Interviewer: A phenylalanine sits on a strand at the very start of our target, the cytotoxic translational repressor of a bacterial toxin-antitoxin stability system. The binder is a nanobody, and both chains are numbered sequentially.

Target: MVFYDEDIKNDIKKGVLPQQIARLFVHAFQALDQTGDLNLFDIKKLKTSSSDEFYRLRKGKYRAIFTMSGRDFYVHAITKRGEVYRKWP

Starting binder: QGQLVESGGGLVQPGGSLRLSCADAGSISSSSEMAWYRQAPGKERELVARIMLLGVTVYADFVKGRFTISRDNAKSTLYLQMNSLKPEDTAMYYCARFVLRRPPKRVYWGQGTRVTVSA

Co-folded model of the target and the binder:
Amino acid sequence: MVFYDEDIKNDIKKGVLPQQIARLFVHAFQALDQTGDLNLFDIKKLKTSSSDEFYRLRKGKYRAIFTMSGRDFYVHAITKRGEVYRKWP
Amino acid sequence: QGQLVESGGGLVQPGGSLRLSCADAGSISSSSEMAWYRQAPGKERELVARIMLLGVTVYADFVKGRFTISRDNAKSTLYLQMNSLKPEDTAMYYCARFVLRRPPKRVYWGQGTRVTVSA
Repeated sequence: MVFYDEDIKNDIKKGVLPQQIARLFVHAFQALDQTGDLNLFDIKKLKTSSSDEFYRLRKGKYRAIFTMSGRDFYVHAITKRGEVYRKWP
Repeated sequence: QGQLVESGGGLVQPGGSLRLSCADAGSISSSSEMAWYRQAPGKERELVARIMLLGVTVYADFVKGRFTISRDNAKSTLYLQMNSLKPEDTAMYYCARFVLRRPPKRVYWGQGTRVTVSA
């Protein structure tokens, strides 16, 4: 299953994250959830000091930061490229 | 209490229809992620349908176009329209709400509504 952080929902409401862009990521994660194939998209593992494995899915000017546990995807942030990952652990 | 309250279950003949409702009395959030689950006697609880961010829907394979999940944000109510019902659809049906605000994920369950499909 795919879960989106409440901050992403708020960013859409405020217009900070365009709805059209959010829809592209929603469709991408839906495909990942259905197939389990990370190679379908531009995904890289992020180098972090955390023991958690963080990933980045890129689409144009935007990227989604997510983690995986079992069959679940946890989408923590969707932000423009080059922005500081302020909400990222 | 932001509890979920299901209704609309009952006894119906095969081929019949029911509409389940889930009232979210404690929240009016239009962007809430919600789902319907079911549990038949002696079986594990299984996903039936889910409504996600931006209204994107997902259905279990066994639904095969027979059920439709929807939400009325003005009434804070989630629906499951069930058509072409089969005896195999007999179960307790549960509404669920998912909230992700940093780990851990939280899941809120209703008490369920019974659906019985038999001649």

How is each mutant judged?

Designer: Against the reference, meaning the best design so far, on which it is built. Every structure and outcome is computed, with nothing measured in a lab.

Interviewer: Is predicted binding better after L54F/V58A/F98N, or not?

Designer: It's worse, and the mutant cannot be placed reliably. In the reference, CDR2's L54 lies against target I12, Q19, A22 and R23, binder V58 grazes target Q30, and CDR3's F98 covers target M1 and F3. No single change can take the blame.

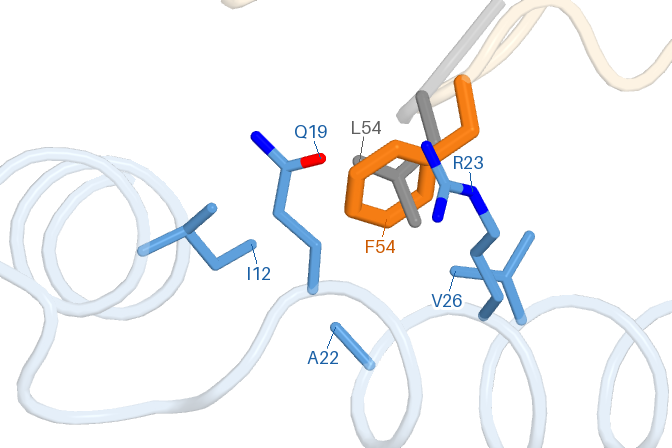
Binder L54F beside target I12, Q19, A22, R23 and V26, with the old side chain gray, the new one orange and target residues blue. Throughout, dashed lines are the polar contacts of just the one model drawn; the text counts only contacts that most of the models share.

Interviewer: Does F98S push the expected affinity up or down?

Designer: Far down, with no dependable pose. A small, polar serine probably cannot replace an aromatic ring against the greasy side chains of target M1 and F3.

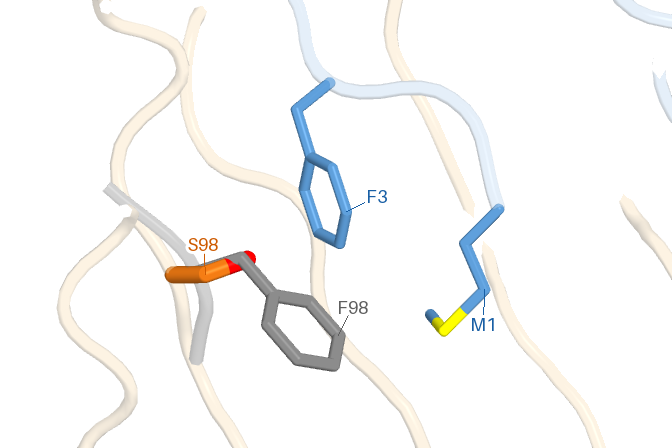
Binder F98S laid onto the reference pose, beside target M1 and F3.

Interviewer: Would F98A likely compromise the binder's hold?

Designer: Yes, severely in the prediction, and the pose is again uncertain. Alanine is nonpolar yet also fails, suggesting that target M1 and F3 need a sizeable hydrophobic partner.

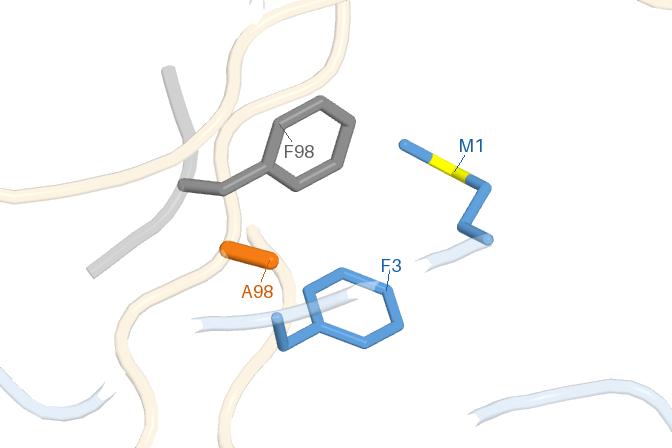
Binder F98A beside target M1 and F3.

Interviewer: Rate S31Q/E33D as positive, negative or null for affinity.

Designer: Strongly positive, by prediction, so this becomes the reference. In CDR1, S31 only brushes target K9, whereas the longer Q31 lies along K9, I12 and K13 of that helix. Binder D33 gives up the glutamate's salt bridge to target K9 and hydrogen bond to the target's Y4 backbone. Elsewhere, binder M52 settles against target Y4, and binder R102 loses its backbone hydrogen bond to target D5. Glutamine's reach may help, but neither change is tested alone.

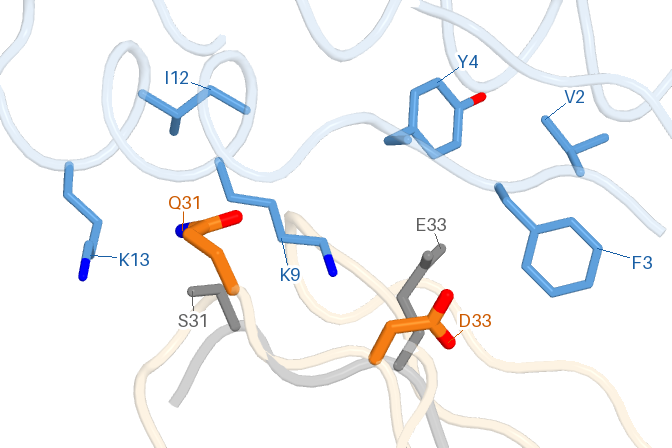
Binder S31Q/E33D with target V2, F3, Y4, K9, I12 and K13.

Interviewer: Is M52I/V56Y/P104I predicted to bind more tightly than the reference?

Designer: Yes, more tightly, and all three changes carry forward. In CDR2, V56 meets only target V26, while Y56 spans target R23, V26 and H27 and hydrogen-bonds to the histidine. Binder I52 eases away from target Y4, and position 104 makes no lasting contact either way. Binder R102 regains its bond to target D5 and rests on target H76 and W88, as binder P103 leaves H76. The credit belongs to the set.

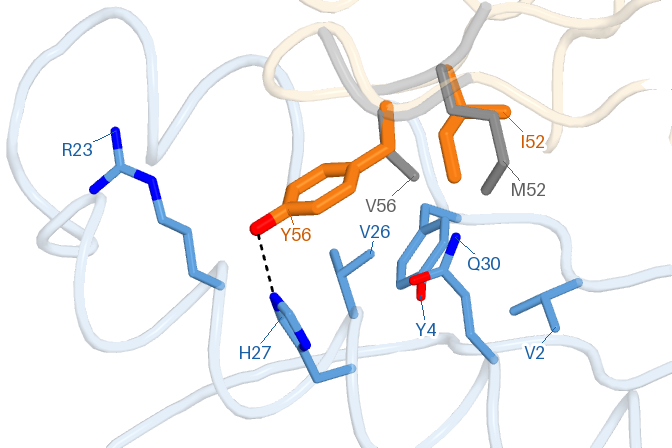
Binder M52I/V56Y with target V2, Y4, R23, V26, H27 and Q30.

Interviewer: Is modelled binding better after L100R/R101H/R102N?

Designer: No, it's worse. In CDR3, R100 keeps the backbone bond to target E6 but lacks leucine's packing against target Y4 and D5. Binder H101 trades contact with target E6 for a hydrogen bond to D5, and binder N102 lacks arginine's salt bridge to target D52. Binder K105 also leaves target F3. These effects cannot be separated.

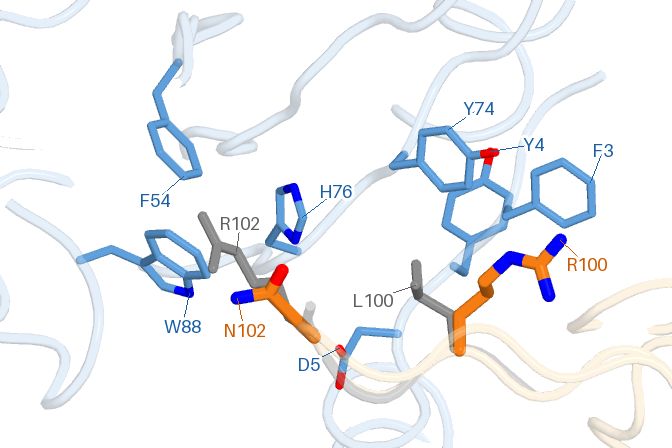
Binder L100R/R102N with target F3, Y4, D5, F54, Y74, H76 and W88.

Interviewer: In your view, does R102H move affinity up or down?

Designer: Neither direction, the prediction suggests, so arginine stays. Histidine loses the salt bridge to target D52, keeps the contacts with target D5, H76 and W88, and adds target F54. Its ring may recover through packing what the charge provided.

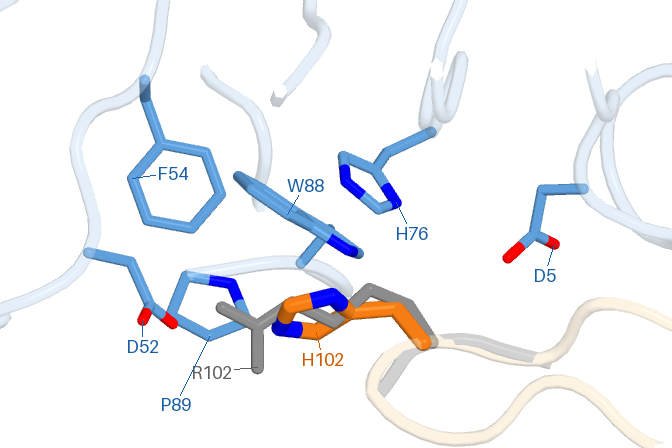
Binder R102H among target D5, D52, F54, H76 and W88.

Interviewer: Would L54Y be likely to weaken the hold?

Designer: Yes, the computed hold is weaker. Leucine sits against target Q19, A22 and R23; tyrosine leaves Q19 and reaches target I12 and V26. Binder Q31 gains hydrogen bonding to target K9 but loses I12, and binder Y56 loses target R23 and its bond to H27. The larger ring may unsettle its neighbours.

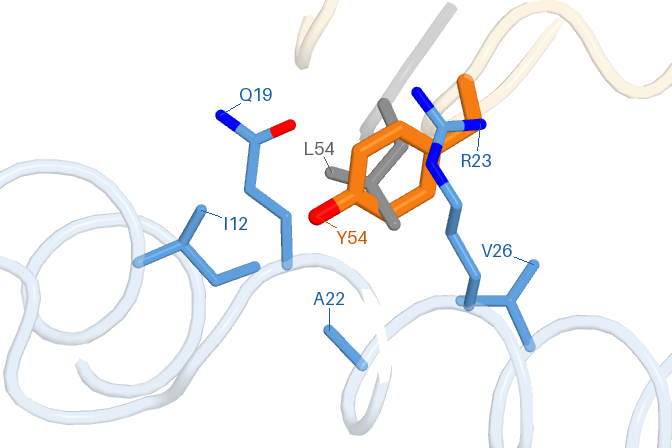
Binder L54Y beside target I12, Q19, A22, R23 and V26.

Interviewer: Is R50I/L54W/R102N positive, negative or null for affinity?

Designer: Strongly negative, as modelled, with no trustworthy pose to inspect. The mutant removes CDR2's R50, which lies on target M1 and F3 and hydrogen-bonds to the target's V2 backbone. It also enlarges binder position 54 and removes the charge facing target D52. Any of these could contribute.

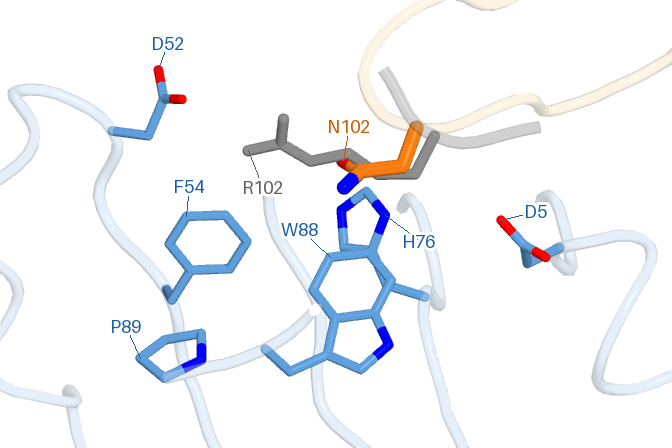
Binder R102N among target D5, D52, F54, H76 and W88.

Interviewer: Does the Y56F mutant bind more tightly than the reference in the prediction?

Designer: No, about as tightly, and tyrosine stays. Phenylalanine still covers target R23, V26 and H27 without the hydrogen bond, so the hydroxyl appears dispensable.

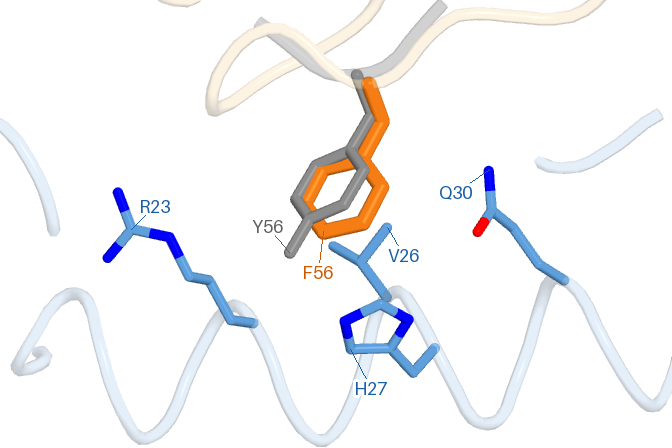
Binder Y56F beside target R23, V26, H27 and Q30.

Interviewer: Is binding expected to improve after Q31Y/F98P, or not?

Designer: It's expected to worsen. Binder Y31 keeps glutamine's partners, target K9, I12 and K13, while binder P98 retains target F3 but loses M1. Losing the phenylalanine is a plausible cause, given the serine and alanine mutants, though the tyrosine may contribute.

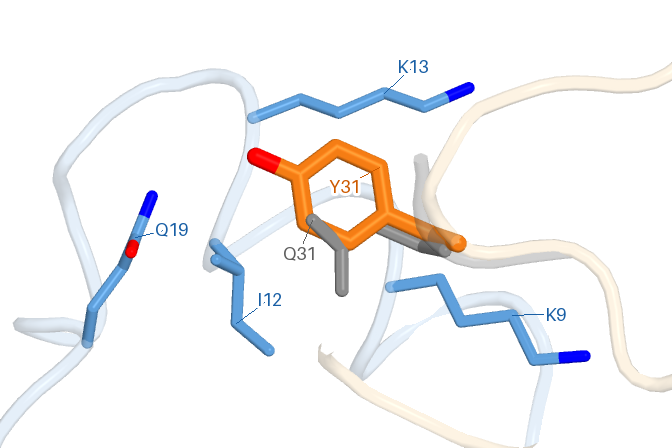
Binder Q31Y beside target K9, I12, K13 and Q19.

Interviewer: Which way does L54A/V99H push predicted affinity?

Designer: Down. Binder A54 keeps target R23 and adds a backbone hydrogen bond to it, but no longer reaches target Q19 or A22. Binder Y56 again loses target R23 and its bond to H27. Binder H99 meets target E6 as valine does, so I suspect the shortened side chain at 54, without being able to isolate it.

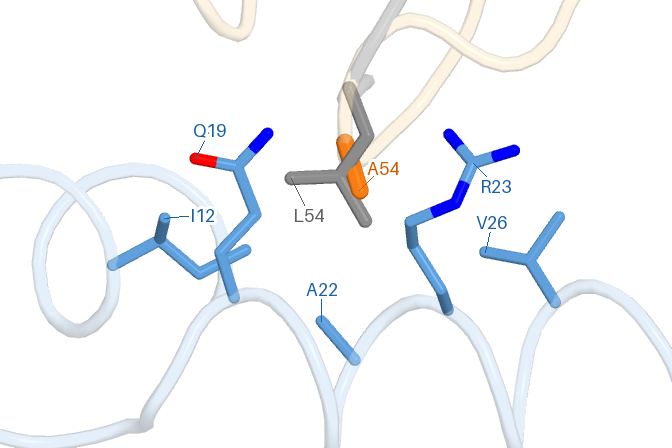
Binder L54A beside target I12, Q19, A22, R23 and V26.

Interviewer: Is R102M likely to compromise the grip?

Designer: Yes, the modelled grip loosens. Methionine keeps the contacts with target D5, H76 and W88 but loses the salt bridge to target D52. Histidine loses that bridge without penalty, so the difference may be that methionine gains nothing in exchange.

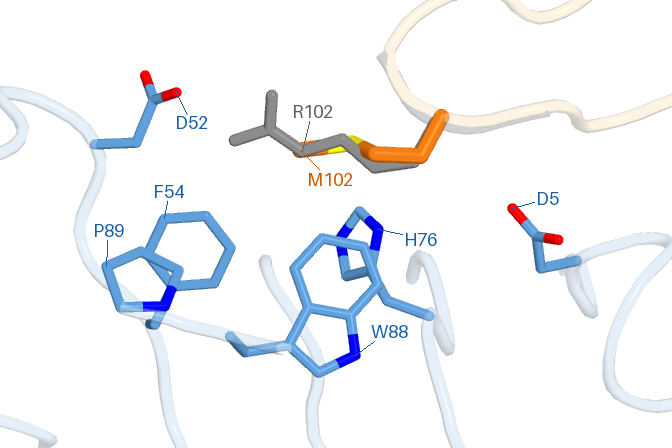
Binder R102M among target D5, D52, F54, H76 and W88.

Interviewer: How would you rate L100W for affinity?

Designer: Null, by prediction, so leucine stays. Tryptophan keeps leucine's contacts and extends to target V75 and H76, and binder R102 and K105 gain hydrogen bonds. However, binder Q31 loses target I12, binder R50 loses target F3, and binder Y56 loses its bond to target H27. Gains and losses may cancel.

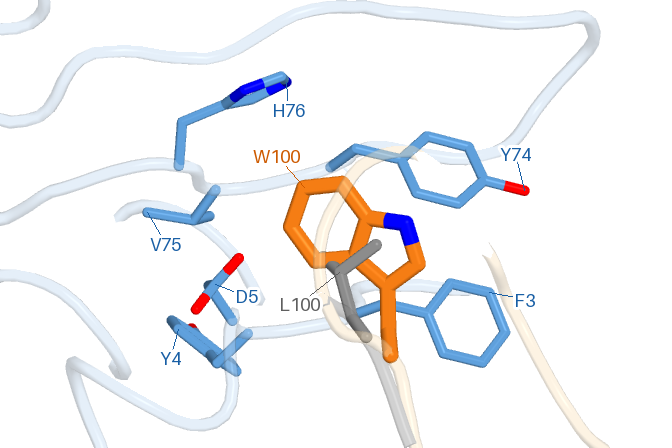
Binder L100W with target F3, Y4, D5, Y74, V75 and H76.

Interviewer: Is R50S computed to bind more tightly than the reference?

Designer: No, less tightly. Serine still touches target M1 but loses F3 and the hydrogen bond to the target's V2 backbone, probably because it is too short. Binder D33 picks up a salt bridge to target K9 and a bond to the target's Y4 backbone, apparently without making up the loss.

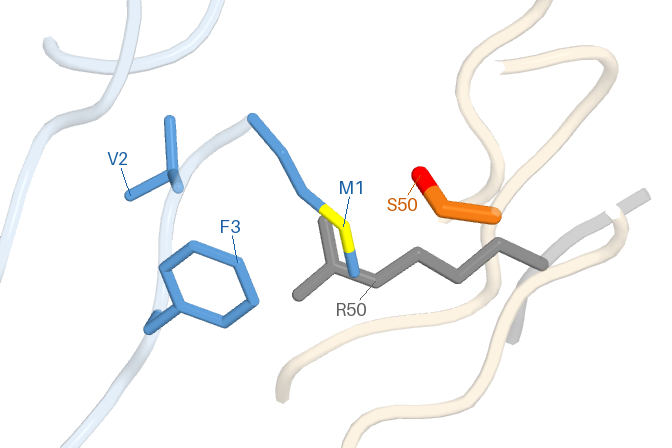
Binder R50S beside target M1, V2 and F3.

Interviewer: Is predicted binding better after P103G, or not?

Designer: Better, yes, and this mutant becomes the reference. Proline has no persistent target contact, and glycine only skims target D5, H76 and W88. Nearby, binder R101 gains a salt bridge to target D7, while binder R102 comes away from H76 and W88. Glycine's flexible backbone may let CDR3 settle more comfortably; its own contacts don't explain the gain.

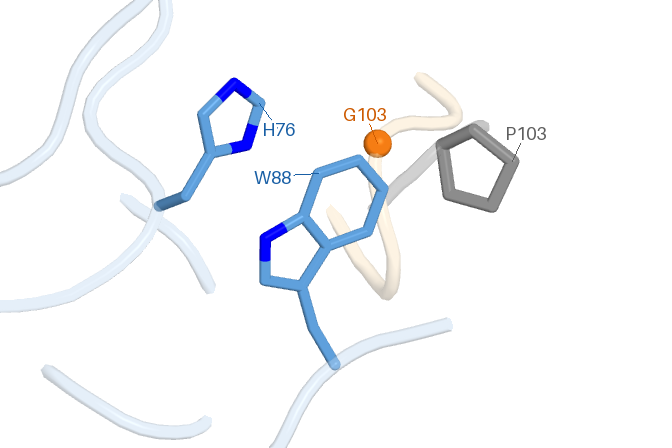
Binder P103G near target H76 and W88.

Interviewer: Does S29Q send expected affinity up or down?

Designer: Neither, it seems, so serine stays. CDR1's S29 hydrogen-bonds to target K13, whereas glutamine merely brushes target K9 and K13. The bridge from binder R101 to target D7 also disappears, suggesting that neither polar link is essential.

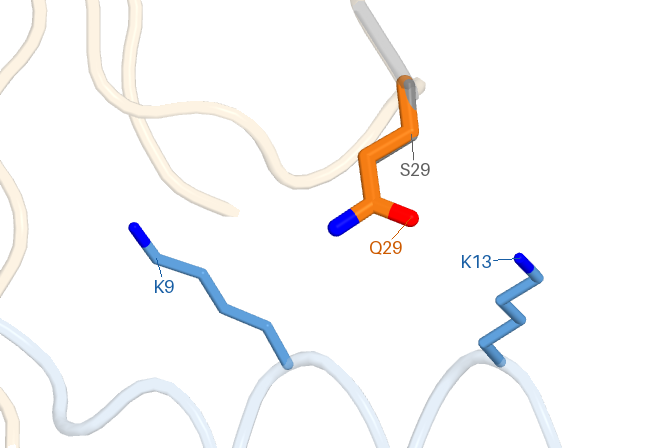
Binder S29Q near target K9 and K13.

Interviewer: Would L53I/L100V likely compromise the hold?

Designer: Unlikely; the predicted hold is about the same, and the reference stands. In CDR2, I53 adds target K9 and I12 to leucine's partners, Y4 and V26. Binder V100 loses target Y4 and D5 but keeps F3, Y74 and the backbone bond to E6. The changes may each be harmless, or may offset one another.

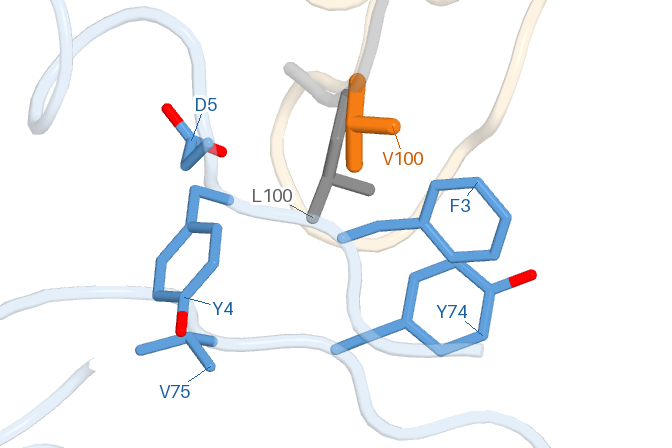
Binder L100V with target F3, Y4, D5, Y74 and V75.

Interviewer: Rate S29E/L53V/L100F for affinity: positive, negative or null?

Designer: Null in the prediction, so none is kept. Binder E29 loses the hydrogen bond to target K13 and scarcely meets it, despite their opposite charges. Binder V53 keeps target Y4 but loses V26, and binder Q31 loses target I12. Binder F100 preserves leucine's contacts and adds target H76, again suggesting room for a ring.

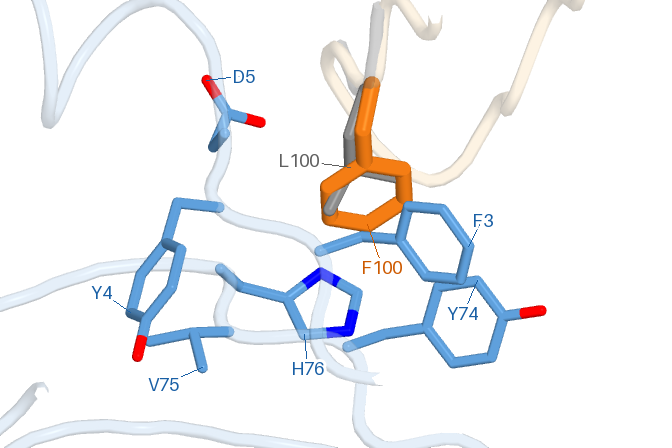
Binder L100F with target F3, Y4, D5, Y74, V75 and H76.

Interviewer: Which design comes out best overall?

Designer: The one carrying S31Q/E33D/M52I/V56Y/P103G/P104I. It ranks far above the start, with a confidently predicted interface.

Final binder: QGQLVESGGGLVQPGGSLRLSCADAGSISSQSDMAWYRQAPGKERELVARIILLGYTVYADFVKGRFTISRDNAKSTLYLQMNSLKPEDTAMYYCARFVLRRGIKRVYWGQGTRVTVSA

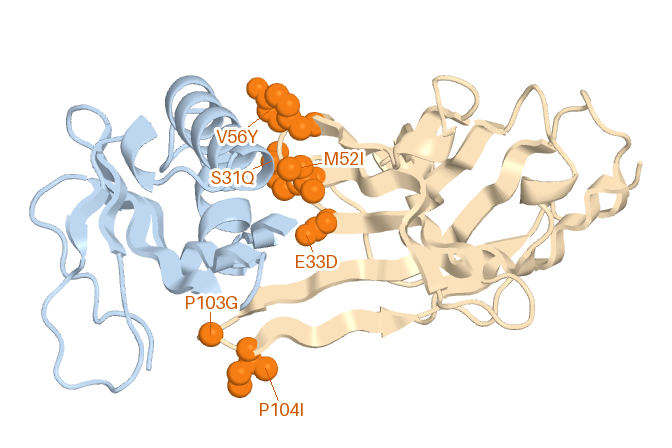
The whole final complex, with the target pale blue, the binder pale orange and side chains that differ from the start as orange spheres.

Interviewer: What does this target want from a binder?

Designer: The predictions favor covering target M1 and F3 with a large hydrophobic ring, binder F98, and with binder R50, which also reaches the strand's backbone. Beside them, position 100 pairs its backbone with target E6 and accepts hydrophobic side chains of several sizes against target F3 and Y74.

Along the target's helices, they favor a medium-sized leucine at binder position 54. Binder Q31 and an aromatic ring at 56 also fit, although each arrives with other changes. In CDR3, they favor arginine or histidine over methionine at 102, and glycine over proline at 103. Binder positions 29 and 53 appear tolerant.

The clearest things to avoid are small residues at 98, serine at 50 and tyrosine at 54. Every other replacement at 54, larger or smaller, also belongs to a mutant predicted to bind less well.